# A nanobody against a DUF3297 protein from Pseudoalteromonas

The surface this nanobody covered ran across several strands of its target, a DUF3297 domain-containing protein from Pseudoalteromonas, and onto the neighboring loops and a helix. All structures and binding effects described here were computed rather than measured.

Target sequence: MTDNSKPDIPNMLSINPRSPHYNEEVLKHDIGVRFNDKERNDVEEYCISEGWIKVAHPKARDRRGQPLLIKSKGTVEVFYR

Starting nanobody: DVQLVESGGGLVQPGGSLRLSCAASESLSRFNYMAWYRQGPGEQRELVAVINRAGSTNYADSVKGRFTISRDNAKNMVYLLMSNLRPEDTAVYYCNRGSGSPWGQGTQVTVSS

Structure prediction before any mutation:
Amino acid sequence: MTDNSKPDIPNMLSINPRSPHYNEEVLKHDIGVRFNDKERNDVEEYCISEGWIKVAHPKARDRRGQPLLIKSKGTVEVFYR
Amino acid sequence: DVQLVESGGGLVQPGGSLRLSCAASESLSRFNYMAWYRQGPGEQRELVAVINRAGSTNYADSVKGRFTISRDNAKNMVYLLMSNLRPEDTAVYYCNRGSGSPWGQGTQVTVSS
């Protein structure tokens, strides 16, 4: 007996395993994110209801030496491929 | 589109070691997270290890102390050093940038006596 159902993609999701919004059961599938109607491949975290994404700055670091996250407000859509 | 190609799998005896490689078609420095996943026979895909651009790592409990993820941004490579392999590590191993990419063919690791 196999369960082919994919879980509902959550309102908020992070690819950071240390985040409370990390969800391996979703991330093990092939996920797409659109921001302002353009597909993105650099999104670390999103929130649909609040309308934002976070992406890591290519060079800048925070005080803990981790890549600095940049938040951008806009329309977020998520889907399974 | 970034292309990720896995290699280095093979047949190995229990207790053995393998190093998997993932070659990227463009600079890895633009991607914060890189990860290895695996899918065993009849199983769902599971996260094995993840590394961010700063070198911070996280591992599945089942592989802690045995597997080491690393990345070489200058060579556009991600590696998974697997030690003390067990039959339950038998799987197809996939490299992924942690979000949204299509999954490739992977590389097969078989641990059998």

Residues are numbered sequentially along each chain, not by an antibody scheme. Each step made substitutions in the nanobody and was compared with the working design, the best one up to that point.

## CDR3 and the target's strands

The first step was S99I, at a CDR3 serine that only grazed target I15, I31 and V43. It merited attention for a large predicted improvement in binding. Isoleucine packed against target L13, I15, L27, V33, V43 and Y46, and made a backbone hydrogen bond with V43. It probably filled a hydrophobic pocket that serine was too small and polar to occupy. S99I entered the working design.

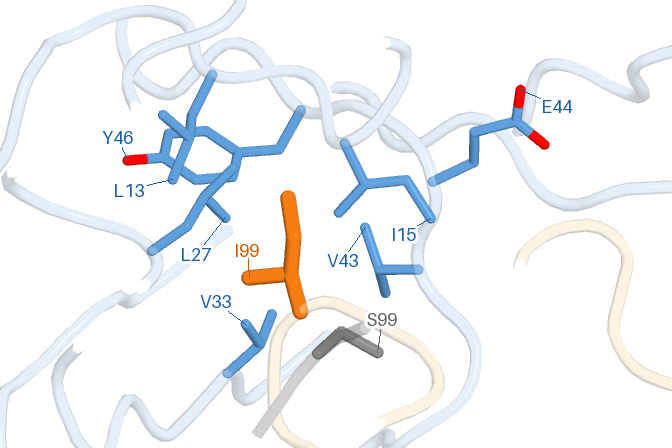
S99I beside target L13, I15, V33, V43 and Y46, with the old side chain gray, the new one orange and target residues blue. In every panel, a dashed line is a polar contact in that particular model; the text counts only contacts that most of the models share.

Next came G98P, I99R and S101G. I99 occupied the pocket, while G98 lightly touched target I15, N41 and V43, and S101 brushed D30, I31 and N41. Predicted binding was impaired, and the set was dropped. P98 packed on target I15. R99 hydrogen-bonded to the target backbone at I31 and V43 but lost L13 and Y46. A charge among hydrophobic residues was a plausible cost, though it was not tested alone.

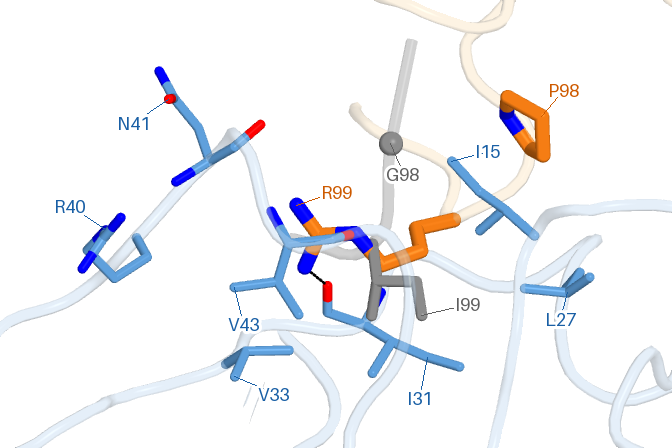
I99R and G98P near target I15, L27, I31, V33 and V43.

## The CDR loops along the rim

Step 3 combined F31Y, R53H and P102L. F31 had rested on target D42, and P102 had grazed D30. R53 had bonded to the target's H57 backbone and packed on P58 and P67, close to the like-charged R61. Compared with the working design, the variant was predicted to roughly preserve affinity and was not adopted. Y31 had no steady contact, H53 kept only target P67, and L102 reached R81. Lost contacts may have offset relief from charge repulsion.

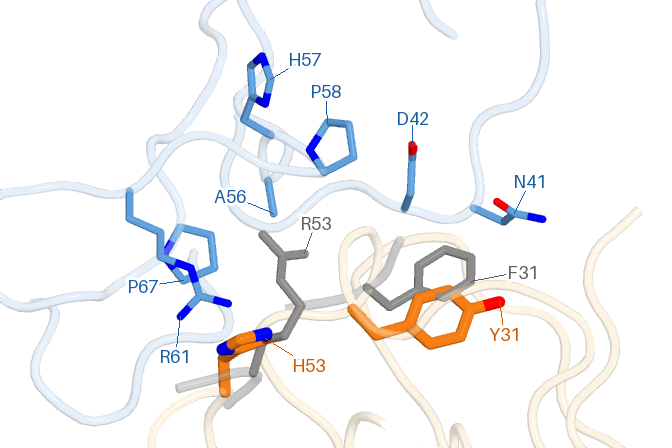
R53H and F31Y with target D42, H57, P58, R61 and P67.

Step 4 made S56G, G98L and G100D. S56 had no steady partner, G98 lay lightly against the target, and the G100 backbone hydrogen-bonded to target I31 and R81. Together they lowered predicted affinity sharply and were discarded. No reliable pose emerged, so contacts could not identify the cause.

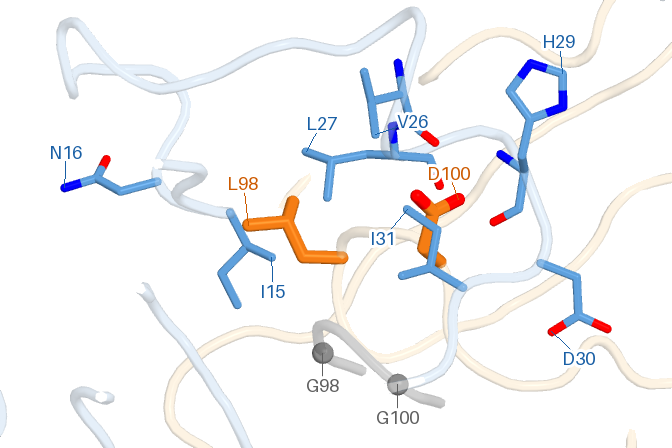
G100D and G98L laid onto the earlier design's pose, near target I15, L27, D30 and I31.

Step 5 tested R53W alone, replacing the arginine that touched target H57, P58 and P67. Following it, the modelled complex was more stable. W53 packed on target R61 and P67, while binder S29 gained hydrogen bonds to P58 and R61. The broad, neutral ring probably turned a repelling neighbor into a packing partner, one that histidine had not reached. R53W was carried forward.

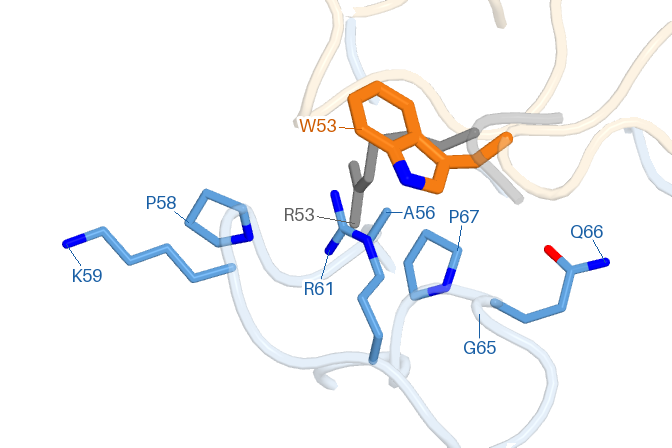
R53W among target P58, R61, Q66 and P67.

## The CDR3 backbone and CDR1

Step 6 introduced S56Q, G98L and G100P. S56 was still unpartnered, G98 grazed target I15 and V43, and G100 bonded to R81. The combination was notable for greatly impairing predicted binding, and was rejected. Q56 made only faint contact and L98 packed on target I15. P100 lost the R81 bond, perhaps because proline restricted the backbone.

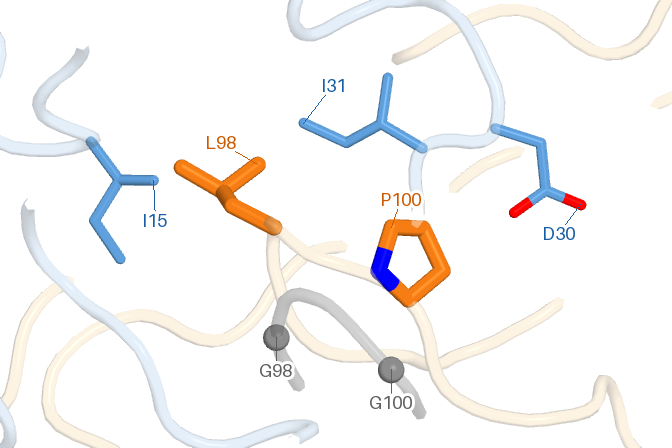
G100P and G98L near target I15, D30 and I31, with the old binder laid onto the new pose.

In step 7, S29R, I99M and G100S replaced the serine bonded to target P58 and R61, the pocket isoleucine, and the glycine bonded to R81. Computed binding was weaker, so none was kept. R29 set a positive charge beside target R61. M99 stayed in the pocket but lost the V43 backbone bond, and S100 traded R81 for packing on N41. Any of these could have contributed.

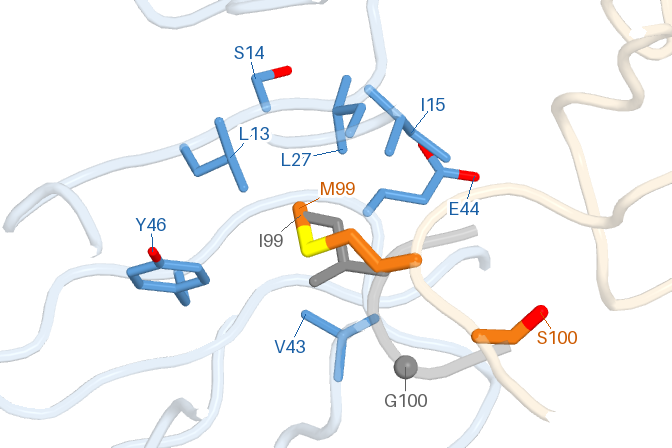
I99M and G100S with target L13, S14, I15, L27 and Y46.

Step 8 isolated G100P, again at the glycine bonded to target R81. Relative to the working design, it was predicted to reduce affinity and was set aside. The bond disappeared, and binder I99 shifted from target I15 and V33 toward L27 and E44. Glycine's flexibility probably helped seat its neighbor in the pocket.

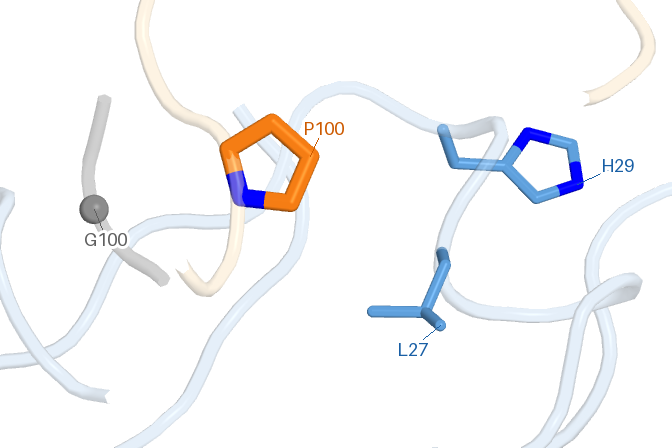
G100P near target L27 and H29, with the old binder laid onto the new pose.

Step 9 joined R30Y, Y33A and S101T. R30 had formed a salt bridge with target D42, and S101 had only light contacts. Y33 had covered target I15, N16, P17 and E44, hydrogen-bonding to N16. The effect was lower predicted affinity, and the working design stood. Y30 kept packing on target P58, A33 touched only I15, and T101 bonded to the N41 backbone. That new bond apparently could not repay the lost salt bridge and aromatic packing.

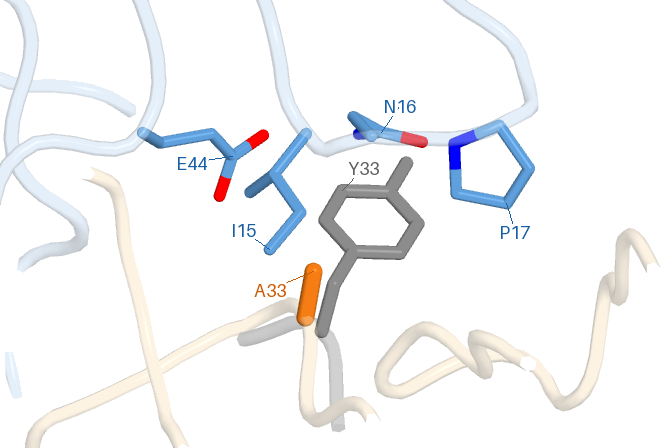
Y33A opposite target I15, N16, P17 and E44.

S29A then removed a hydroxyl from the serine that bonded to target P58 and R61. The modelled complex was about equally stable, and serine was retained. A29 lost the P58 bond but kept its backbone bond to R61, suggesting that the hydroxyl added little.

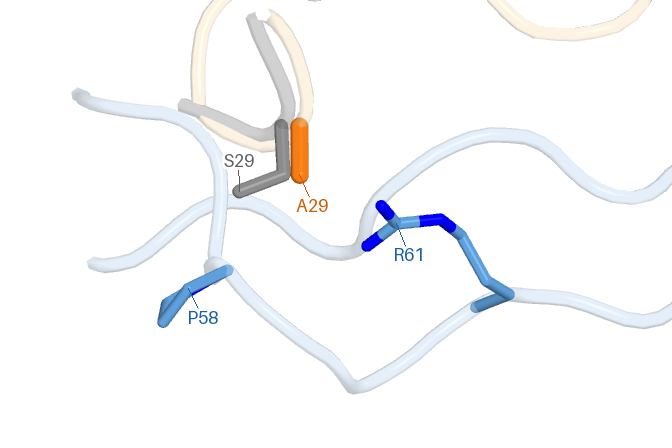
S29A beside target P58 and R61.

Step 11 brought Y33P, A54M and G100T. Y33 had lain over target I15, N16, P17 and E44, A54 against Q66, and G100 had bonded to R81. The trio stood out for a severe loss of predicted binding and was discarded. No dependable pose was found. Losing the tyrosine ring or the glycine's freedom might have been responsible, but the effects could not be separated.

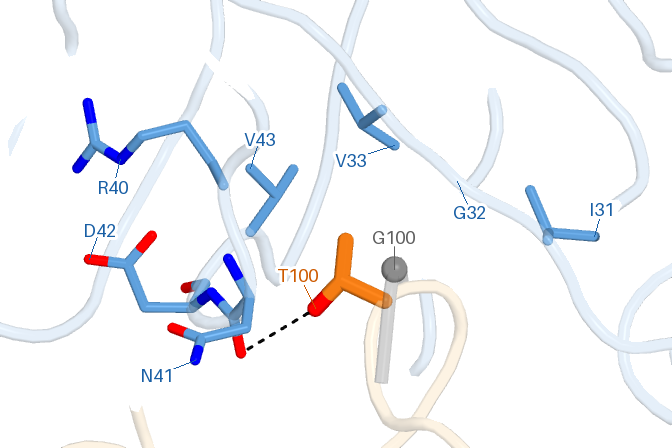
G100T with target I31, G32, V33, N41 and V43.

## CDR2 and the length of CDR3

Step 12 made S56Q, N58Y and P102H. S56 lacked a partner, N58 packed on target P17, and P102 grazed D30. Predicted binding improved, and all three joined the working design. Q56 hydrogen-bonded to target Q66, Y58 packed on P17, and H102 bonded to E39 and R81. Longer polar side chains plausibly reached new partners, and aromatic rings pack well on proline, but no single substitution could be credited.

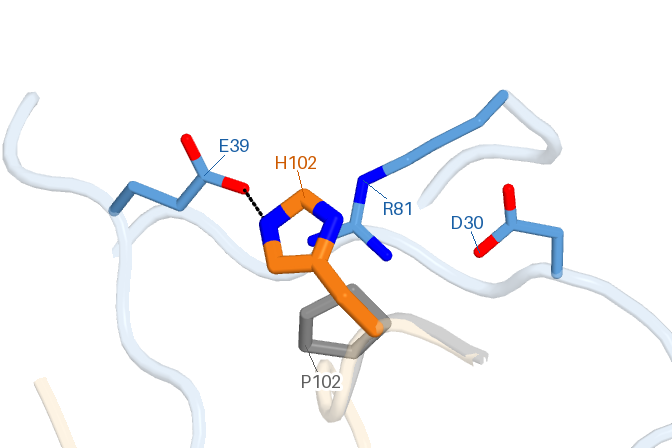
P102H with target D30, E39 and R81.

Y58F next altered the tyrosine lying on target P17. Compared with the working design, it was predicted to leave affinity about the same, and tyrosine stayed. F58 also packed on P17, so the hydroxyl seemed dispensable.

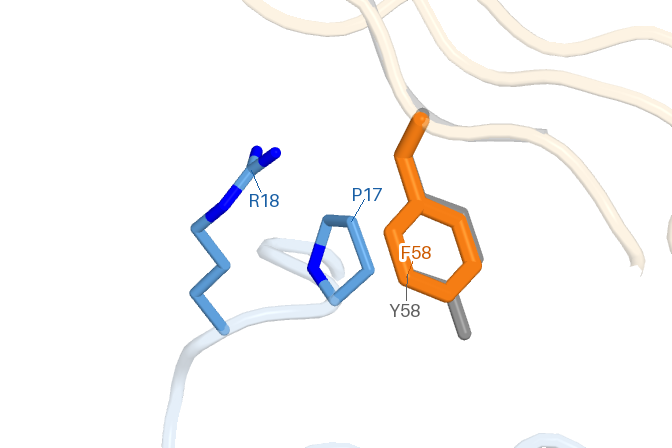
Y58F beside target P17 and R18.

Step 14 combined R30V, Y58E and G100L, replacing the partners of target D42, P17 and R81, respectively. Predicted affinity fell steeply, and the set was rejected. Without a credible pose, the lost salt bridge, the lost ring and the added bulk in CDR3 all remained possible causes.

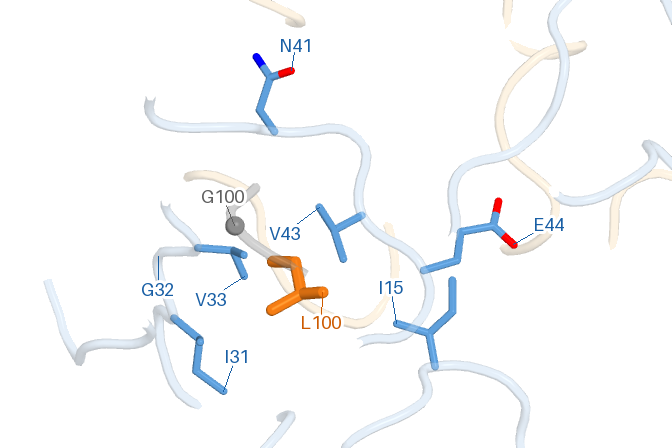
G100L with target I15, I31, G32, V33, N41 and V43.

Step 15 changed only the glycine bonded to target R81, as G100I. The modelled complex was far less stable, and glycine was kept. I100 packed on target G32, V33 and N41, but binder I99 lost V33 and binder H102 lost its bonds to E39 and R81. The bulky side chain probably displaced the loop, so that new packing came at its neighbors' expense.

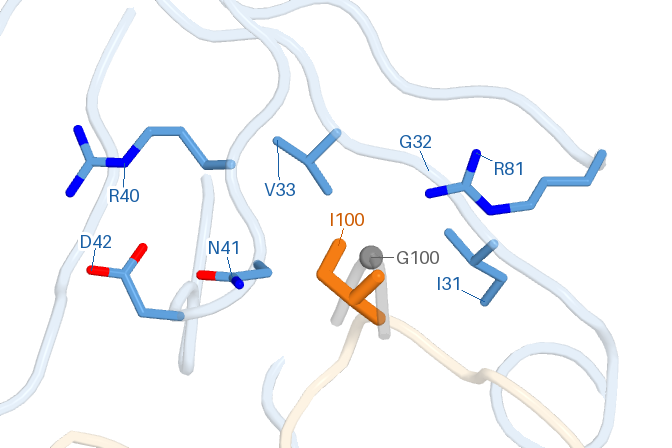
G100I against target G32, V33, N41 and R81.

In step 16, R97T replaced an arginine that by then only brushed target N41. It deserved notice for improving predicted binding, and was adopted. T97 grazed target I15 and N41, while binder S101 gained packing on N41 and binder H102 lost its bond to E39. These small shifts did not clearly explain the gain.

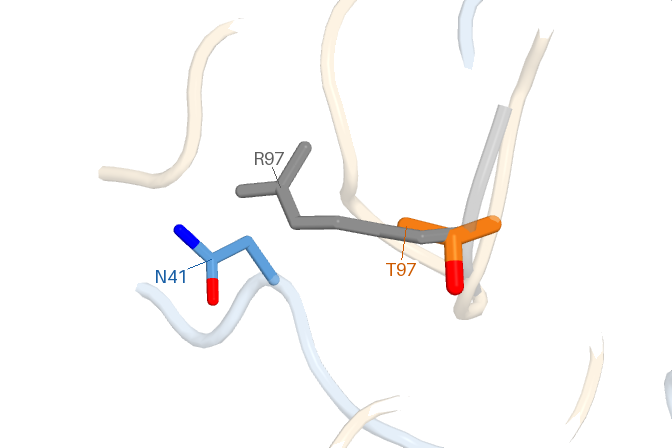
R97T beside target N41.

## The interface as a whole

The best design carried R53W, S56Q, N58Y, R97T, S99I and P102H. It had a confidently modelled interface and was predicted to bind far better than the starting nanobody.

Final nanobody: DVQLVESGGGLVQPGGSLRLSCAASESLSRFNYMAWYRQGPGEQRELVAVINWAGQTYYADSVKGRFTISRDNAKNMVYLLMSNLRPEDTAVYYCNTGIGSHWGQGTQVTVSS

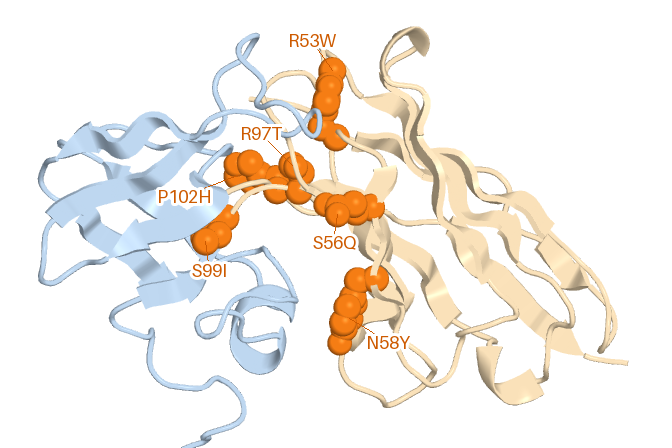
The final complex, with the target pale blue, the binder pale orange and side chains that differ from the start as orange spheres.

Above all, the predictions favored isoleucine at binder position 99, in the hydrophobic pocket around target L13, I15, V33, V43 and Y46, with glycine at 100. They also favored tryptophan at 53 against target R61 and P67, and threonine over arginine at 97. As a group, they favored Q56 facing target Q66, an aromatic ring at 58 on P17, and H102 beside R81. On evidence from combined substitutions only, they supported keeping binder R30 for its salt bridge to target D42, and binder Y33 over I15, N16 and P17.

The predictions argued against replacing binder G100: every variant that did so fared worse, including proline and isoleucine alone. More tentatively, they disfavored a charge in the pocket, a positive side chain near target R61, and replacing binder G98.